# Antibody Fv design against an EfeO-type cupredoxin-like domain

The target is an EfeO-type cupredoxin-like domain-containing protein from Bacteria candidate phyla, possibly one domain of it: MNNQEGTIIEISGFKYNPSQLTVKPGETITVINNDLVGHTLTNDSGLFDTGLISNKNKVTFTAPENPGEYPFHCTPHPFMKGALTVQ

The starting Fv has this sequence: VH: QVQLQQSGPELVKPGASVKISCKASGYTSEEDEVSWVKQRPGEGPEWIGRIYPNYGITSSTGKFKDKATLTADKSSNTAYIHLSSLTSEDSAVYFCARRDGRSLIEYWGQGTTLTVSS VL: DIQMTQSPASLSASVGEAVTITCRLSENISYYDAWYQQKQGKSPQLLVYRDRPSLEGVPSRFSGSGSGTQFSLKINSLQPEDFGTYYCQHTYFDPYTFGGGTKLEIK

In silico complex, binder last:
């Protein structure tokens, strides 16, 4: 898939789609919430946090510069989990 | 349609423990959240905490951290609050509320009256 | 914990009037507000949840608004069945704190 619009994570059904993904350092990532409730994409160590994304809204954040694995979750719904691999 | 049935009223002595149940009948989903709320006579509701029954993940206020333990039994669609070391300050009506995360429809139990008397 | 200040504490209004109840948060991070109605001797009932177009079974005369540290519940054209106590609640970060309440009496 060509990512001309950058990397996109869609939230629906209380899941990140995709939930695991690999990006380049500094890559811009767009998170779109398709659920009625608000969700966040929050790094488990606090390195990035979209804040609350309301229904039908989207936000962007920048991937860390250091290569590695960066697990994330939704703050209000901590059972929602994913991981960002920077390399 | 979900209906929540809570266990009956409790009259207990100080220092005792009690377990209040909240049974859901009807359709429930994996994303459901169950909250517990305390309300003393003449006062507003006070949120105790919540549990996601399918995941067993809980959170509660600091005030209730050592007072209340939230659990759930997925197979019976029943959530529980266990209240320990009871004092007269714990006398209240306790409500459960179940929110369907997808539709945001929220159902409330009828309340359970707890009386702690010496 | 986030503190919520709800005003007014009590309110008296006539059928057909519009009223507004306000909740102010101690921090500018509360996002999801909820508004509840509670009748004497009954459990609270959810009226408004932000970002939902409408809640099933809730009359359209109830609407919520606000952002940042302030949220409001507006009731357009009060009906006799609207008396009771109204509570705000935020539901973004733990704890999900309730406001102190507004007793609404219908003249």
């Amino acid at each position: 898939m060509n990512n001309q619009e950058g990397t996109i994570i869609e939230i629906s059904g209380f899941k990140y789609n995709p939930s695991q993904l690999t990006v380049k350092p500094g890559e811009t990532i767009t998170v779109i919430n398709n659920d009625l409730v608000g969700h966040t994409l929050t790094n488990d160590s606090g390195l990035f946090d979209t804040g609350l994304i309301s229904n039908k809204n989207k936000v962007t954040f920048t991937a860390p510069e250091n290569p590695g694995e960066y697990p994330f979750h939704c703050t209000p719904h901590p059972f929602m989990k994913g991981a960002l691999t920077v390399q | 349609q979900v209906q929540l049935q809570q266990s009956g009223p409790e009259l207990v002595k100080p220092g005792a423990s009690v377990k209040i149940s909240c049974k859901a009948s009807g359709y429930t989903s994996e994303e459901d959240e169950v909250s517990w709320v305390k309300q003393r006579p003449g006062e507003g509701p006070e949120w105790i905490g919540r549990i996601y029954p399918n995941y067993g993940i809980t959170s509660s206020t600091g005030k209730f951290k050592d007072k209340a333990t939230l659990t759930a039994d997925k197979s019976s669609n029943t959530a529980y609050i266990h209240l320990s070391s009871l004092t007269s300050e714990d006398s209240a009506v306790y409500f459960c509320a179940r929110r369907d995360g997808r539709s945001l429809i929220e159902y409330w139990g009828q309340g359970t009256t707890l009386t702690v008397s010496s | 914990d986030i503190q919520m200040t709800q005003s007014p504490a009590s309110l008296s209004a006539s059928v057909g009037e519009a009223v507004t109840i306000t909740c102010r948060l101690s921090e500018n991070i509360s996002y999801y507000d909820a508004w509840y109605q509670q009748k004497q001797g009954k459990s609270p009932q959810l009226l408004v949840y932000r970002d939902r177009p409408s809640l099933e079974g809730v009359p359209s005369r109830f609407s919520g608004s606000g952002s940042g540290t302030q949220f409001s519940l507006k009731i357009n054209s009060l009906q006799p069945e609207d008396f009771g106590t109204y509570y705000c609640q935020h539901t973004y970060f733990d704890p999900y704190t309730f406001g102190g309440g507004t007793k609404l009496e219908i003249k």

The site lies in the target's loops and is largely nonpolar: Gly13 and Phe14; Leu36, Val37, Gly38 and Thr40; Leu52; and Thr75, Pro76, His77, Pro78 and Phe79. All structures and binding effects here are computed, and none is measured.

H: and L: mark the binder's heavy and light chains, each numbered sequentially, and unprefixed residues are the target's. Each mutant is made from and compared with the parent, the best design so far. The first parent is the starting Fv, which has no reliable modelled position on the target.

## H:R102F

This CDR-H3 swap is predicted to weaken binding. It trades a flexible, charged side chain for a nonpolar ring, but neither version docks convincingly, so contacts cannot explain the loss.

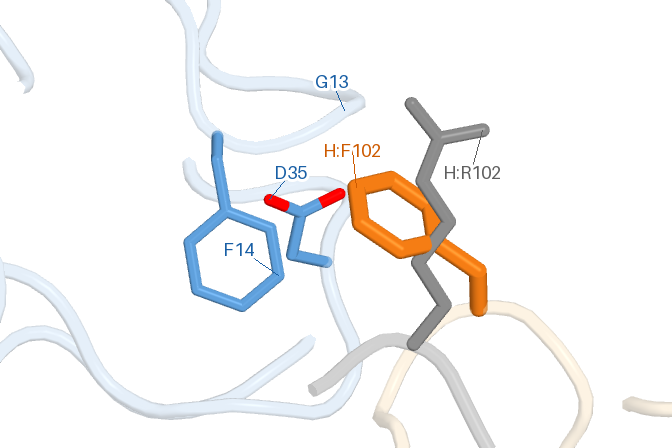
H:R102F near Gly13, Phe14 and Asp35, with the old side chain gray, the new one orange and target residues blue. In every panel, a dashed line is a polar contact in that particular model; the text follows the consensus of the predictions, so the two can differ.

## L:Y31Q + L:F93M

The double mutant is predicted to bind more weakly. It removes aromatic rings from CDR-L1 and CDR-L3. With the placement still uncertain, neither swap can be tied to a lost contact.

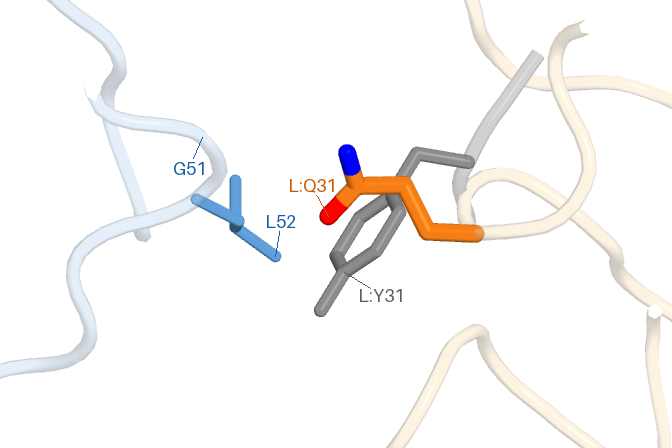
L:Y31Q near Gly51 and Leu52, with the old binder laid onto the new pose.

## H:Y52F

With this CDR-H2 swap, the Fv is predicted to bind far more tightly. A well-defined complex appears, with H:Phe52 resting against Pro78 and Phe79. Only a hydroxyl is removed, and a plausible reading is that this greasy patch suits a plain ring better than a polar group that must shed water. The mutant becomes the parent.

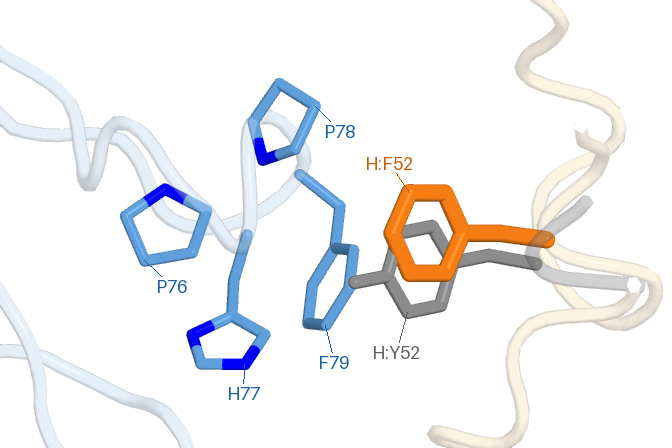
H:Y52F beside Pro76, His77, Pro78 and Phe79.

## L:Y31I + L:D51M + L:R52Q

Predicted binding is far weaker for this mutant. In the parent, L:Tyr31 in CDR-L1 leans on Leu52. In CDR-L2, L:Asp51 has no consistent contact and L:Arg52 only grazes Leu36 and Val37. The mutant no longer docks reliably. Losing the tyrosine ring is a likely contributor, though the swaps cannot be separated.

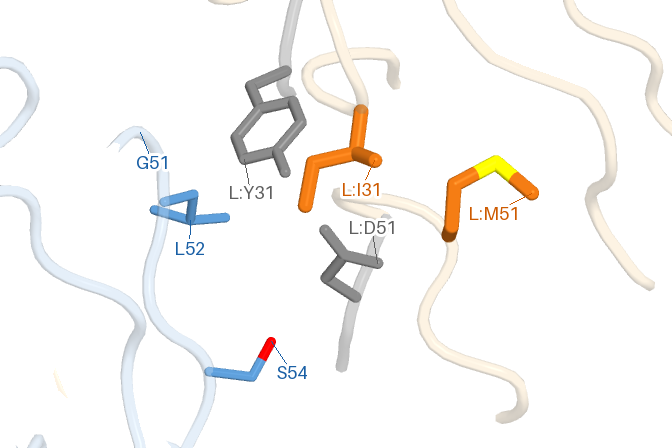
L:Y31I + L:D51M near Gly51, Leu52 and Ser54, with the mutant laid onto the parent's pose.

## H:E31Y

This CDR-H1 mutant is predicted to bind about as tightly as the parent. H:Glu31 already lies against Phe14 and Phe79. Tyrosine keeps those contacts and adds a hydrogen bond to the Gly13 backbone. The extra bond brings no clear gain, perhaps because it replaces one to water, and the parent stays.

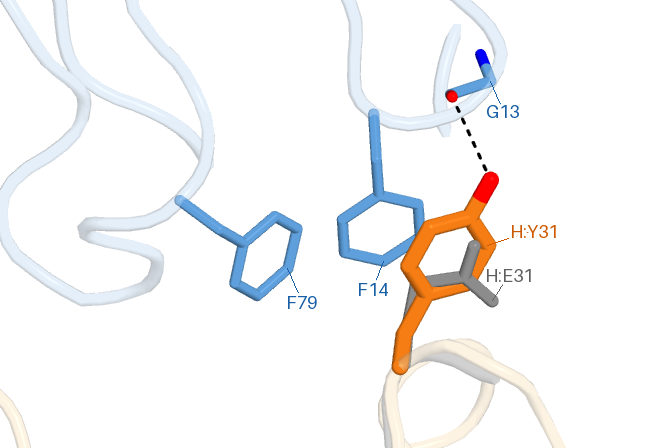
H:E31Y beside Gly13, Phe14 and Phe79.

## H:R102W

Tryptophan here is predicted to make binding far weaker. H:Arg102 lies against Phe14, whereas H:Trp102 meets Thr40, Leu52, Thr75 and Pro76 in a different pose. The bulky ring may not fit the original arrangement, and its new contacts evidently do not make up for the shift.

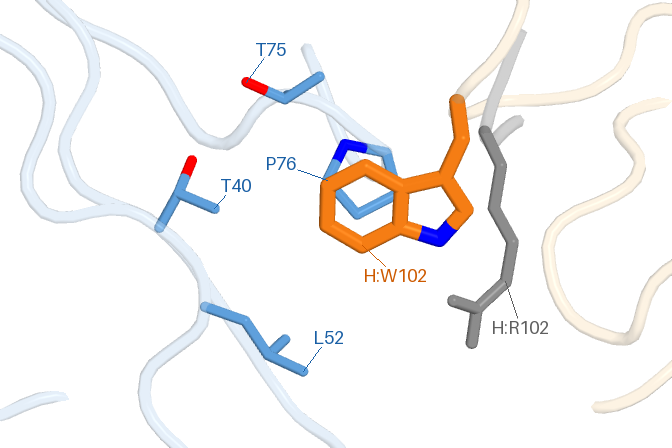
H:R102W near Thr40, Leu52, Thr75 and Pro76, with the old binder laid onto the new pose.

## L:Y92F

The Fv is predicted to bind far more weakly after this CDR-L3 swap. L:Tyr92 sits against Thr40 and Thr75, and with phenylalanine the complex becomes uncertain. A hydroxyl may suit these partly polar neighbours, but no hydrogen bond is modelled for it, so the contacts leave the size of the loss unexplained.

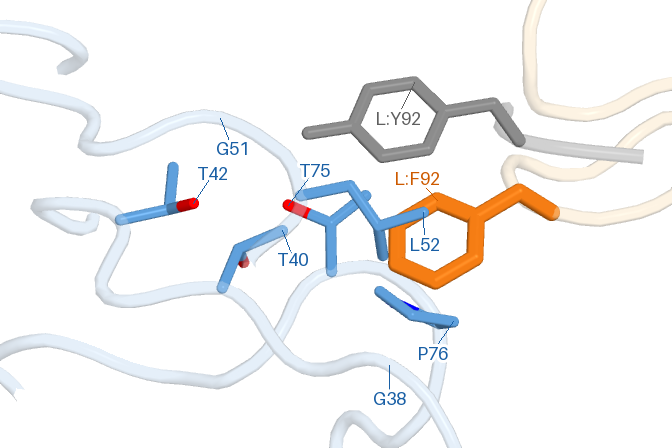
L:Y92F near Thr40, Leu52, Thr75 and Pro76, with the mutant laid onto the parent's pose.

## H:Y55F + L:R52F

Together these swaps are predicted to tighten binding. H:Phe55 in CDR-H2 keeps the tyrosine's contact with Phe79, while L:Phe52 settles against Leu36, which the arginine only brushed. Both put a nonpolar ring against a nonpolar partner, so either could be responsible. Both enter the parent.

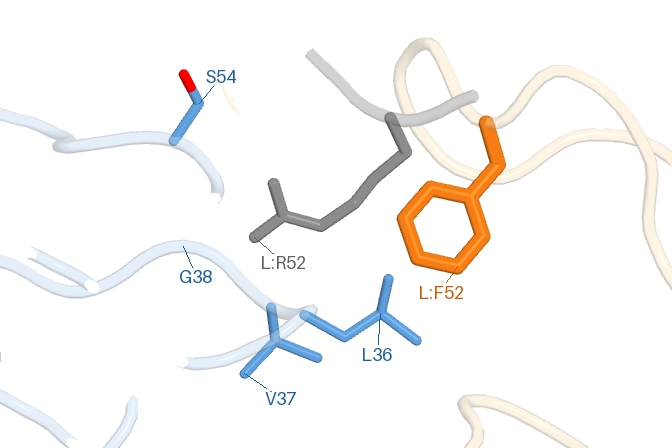
L:R52F near Leu36, Val37, Gly38 and Ser54.

## H:E31Y + L:F52R + L:Y92F

This combination is predicted to bind far more weakly, and it docks differently. Position H:31 leaves Phe14 and Phe79 for Pro78, and the restored L:Arg52 gives up Leu36. Position L:92 moves from Thr40, Thr75 and Pro76 to Pro71, Lys81 and Gly82, with a backbone hydrogen bond to Lys81. L:Y92F is a reasonable suspect given its earlier effect alone, but it is not isolated here.

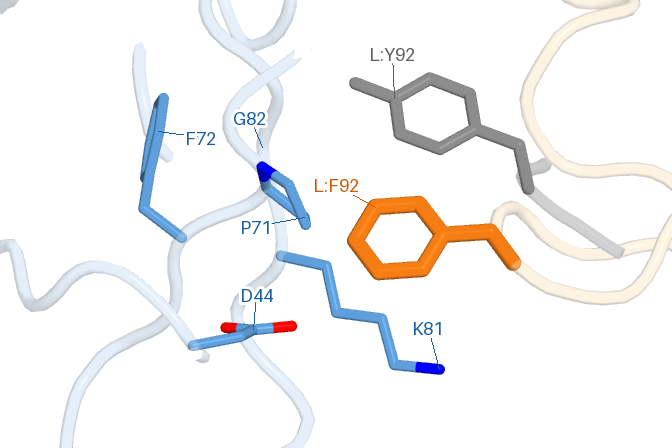
L:Y92F near Pro71, Lys81 and Gly82, with the old binder laid onto the new pose.

## L:Y31L + L:F52V

These swaps give a mutant predicted to bind more weakly. L:Tyr31 and L:Phe52 reach Leu52 and Leu36 respectively, but neither replacement holds a lasting contact. The smaller side chains are hydrophobic yet probably too short. A new hydrogen bond from L:Asp51 to Ser54 does not offset the loss.

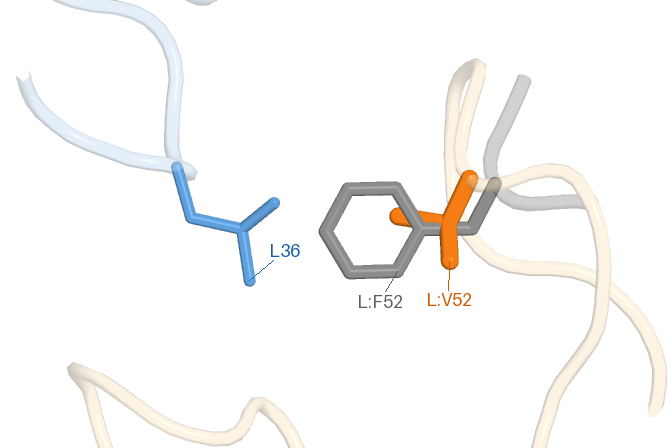
L:F52V near Leu36.

## H:E31Y + H:F55L + H:I105F

Binding is predicted to be far weaker with these swaps. H:Tyr31 touches Phe79 but loses the glutamate's contact with Phe14. H:Leu55 still meets Phe79, and H:105 in CDR-H3 has no regular target contact with either side chain. L:Tyr32 gains contacts with Gly38 and His77, to no net benefit. Leucine may cover Phe79 less well than a ring, or H:Phe105 may disturb its loop; the contacts do not settle the cause.

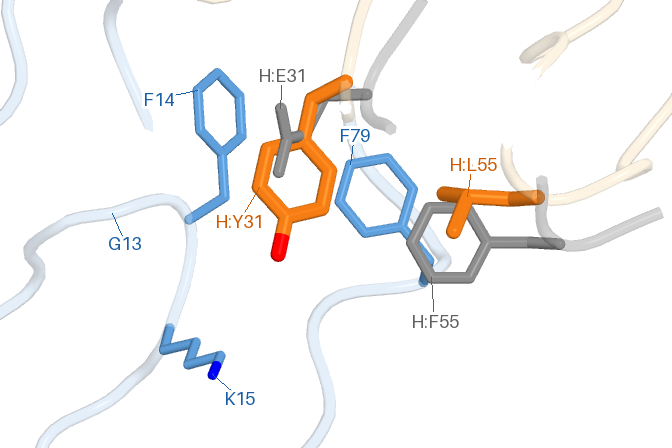
H:E31Y + H:F55L near Gly13, Phe14, Lys15 and Phe79.

## H:G101L + L:Y92F + L:F93K

Predicted binding is essentially unchanged, so the parent stays. H:Gly101 in CDR-H3 only skims Phe14 and Val37, while leucine presses against Phe14 and Phe79. L:Phe92 keeps Thr75 but loses Thr40 and Pro76, and L:Lys93 only grazes Thr75, where the phenylalanine lay against it. A heavy-chain gain may be cancelling light-chain losses. In this company, at least, the L:Tyr92 hydroxyl can go without a net penalty.

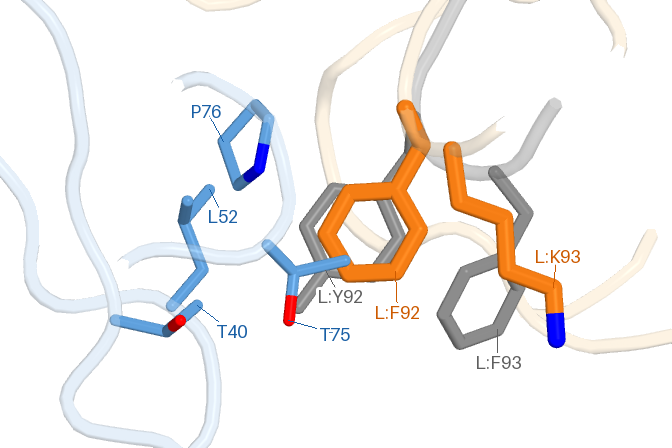
L:Y92F + L:F93K near Thr40, Leu52, Thr75 and Pro76.

## H:E31Y + L:F52R + L:F93K

This mutant is predicted to bind more tightly. H:Tyr31 keeps the contacts with Phe14 and Phe79 and hydrogen-bonds to the Gly13 backbone. L:Arg52 lets go of Leu36 and L:Lys93 makes only slight contact with Thr75, while L:Tyr92 extends its contacts to Leu52.

The rings at L:52 and L:93 thus appear dispensable in this setting. No single swap can take the credit, and H:E31Y alone was neutral in an earlier parent. The same H:E31Y + L:F52R pair fared far worse with L:Y92F, so the choice of CDR-L3 swap matters. All three swaps are carried forward.

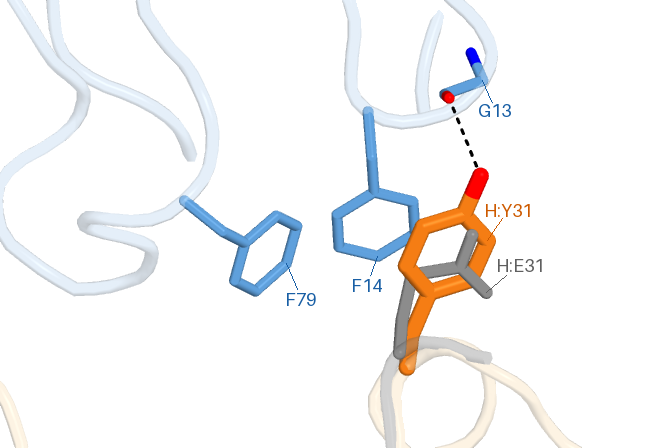
H:E31Y with Gly13, Phe14 and Phe79.

## H:R102Y + L:Y32L + L:K93F

Here the Fv is predicted to bind far more weakly. In the parent, L:Tyr32 in CDR-L1 hydrogen-bonds to the Gly38 backbone and nestles against Gly38, Leu52 and Pro76. Leucine keeps none of this, and L:Tyr92 also loses Leu52. H:Tyr102 retains the arginine's contact with Phe14, and L:Phe93 regains Thr75. The contacts point mainly to L:Y32L, although a ring at H:102 has also fared poorly alone.

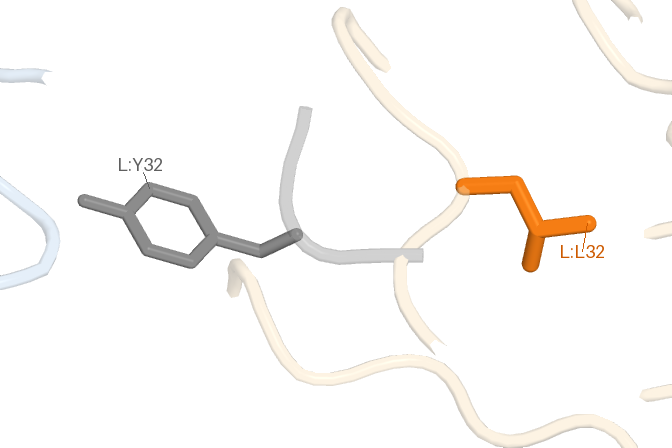
L:Y32L, with the old binder laid onto the new pose and no target residue close enough to draw.

## L:Y32R + L:Y92E

The predicted result of these swaps is far weaker binding. L:Arg32 loses the hydrogen bond and contacts at Gly38 and Leu52, and just brushes Pro76. L:Glu92 keeps only a glancing touch on Thr75, where tyrosine spanned Thr40, Leu52, Thr75 and Pro76. Flexible, charged side chains probably cannot replace broad rings on this uncharged surface.

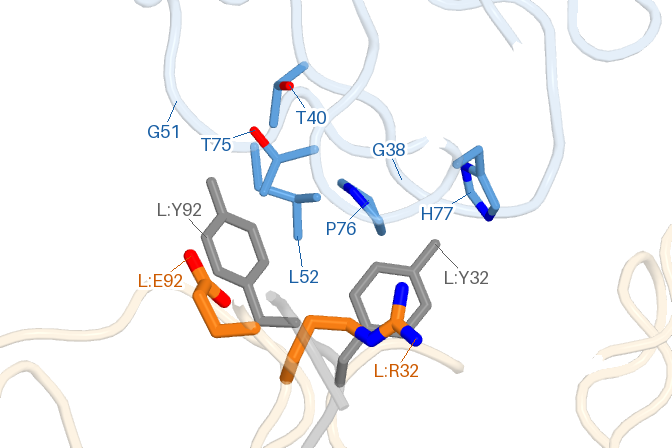
L:Y32R + L:Y92E near Gly38, Thr40, Leu52, Thr75 and Pro76.

## The resulting design

The best design overall carries H:E31Y + H:Y52F + H:Y55F + L:F93K, with L:52 back at its original arginine. It is predicted to bind far more tightly than the starting Fv, through a confidently modelled interface.

Its sequence is: VH: QVQLQQSGPELVKPGASVKISCKASGYTSEYDEVSWVKQRPGEGPEWIGRIFPNFGITSSTGKFKDKATLTADKSSNTAYIHLSSLTSEDSAVYFCARRDGRSLIEYWGQGTTLTVSS VL: DIQMTQSPASLSASVGEAVTITCRLSENISYYDAWYQQKQGKSPQLLVYRDRPSLEGVPSRFSGSGSGTQFSLKINSLQPEDFGTYYCQHTYKDPYTFGGGTKLEIK

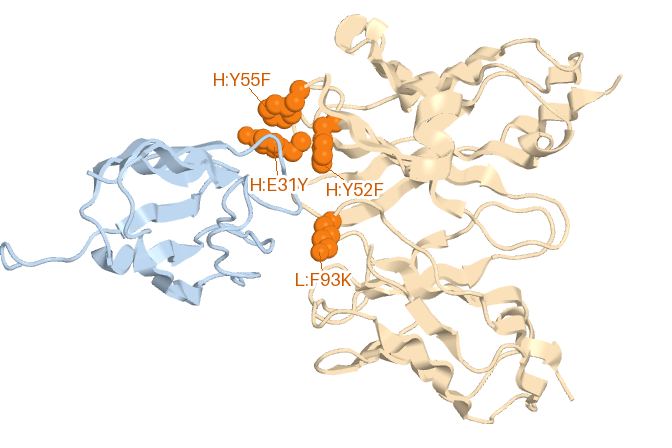
The whole final complex, with the target pale blue, the binder pale orange and side chains that differ from the start as orange spheres.

## What the target wants from a binder

The predictions favor nonpolar cover for Pro78 and Phe79, supplied by H:Phe52, H:Phe55 and H:Ile57. Phenylalanine at H:52 is the clearest single gain. Nearby, H:Tyr31 lies against Phe14 and Phe79 and bonds to the Gly13 backbone, though glutamate does about as well in a direct comparison. In CDR-H3, H:Arg102 meets Phe14 and H:Leu104 meets Val37.

On the light chain, the predictions favor tyrosines, which combine a broad ring with a hydroxyl. L:Tyr31 bonds to the Leu36 backbone and covers Val37, Gly38 and Leu52. L:Tyr32 bonds to the Gly38 backbone and reaches Leu52 and Pro76, while L:Tyr92 spans Thr40, Leu52, Thr75 and Pro76. The peripheral positions L:52 and L:93 accept positively charged residues.

The models argue against aromatic rings at H:102 and against smaller or charged replacements for the three light-chain tyrosines, although those replacements appear only in combinations. Even phenylalanine at L:92 is risky, being tolerated in only one setting. Removing a hydroxyl is predicted to help greatly beside Pro78 and Phe79 but can be costly beside Thr40 and Thr75, so each ring needs matching to its own patch.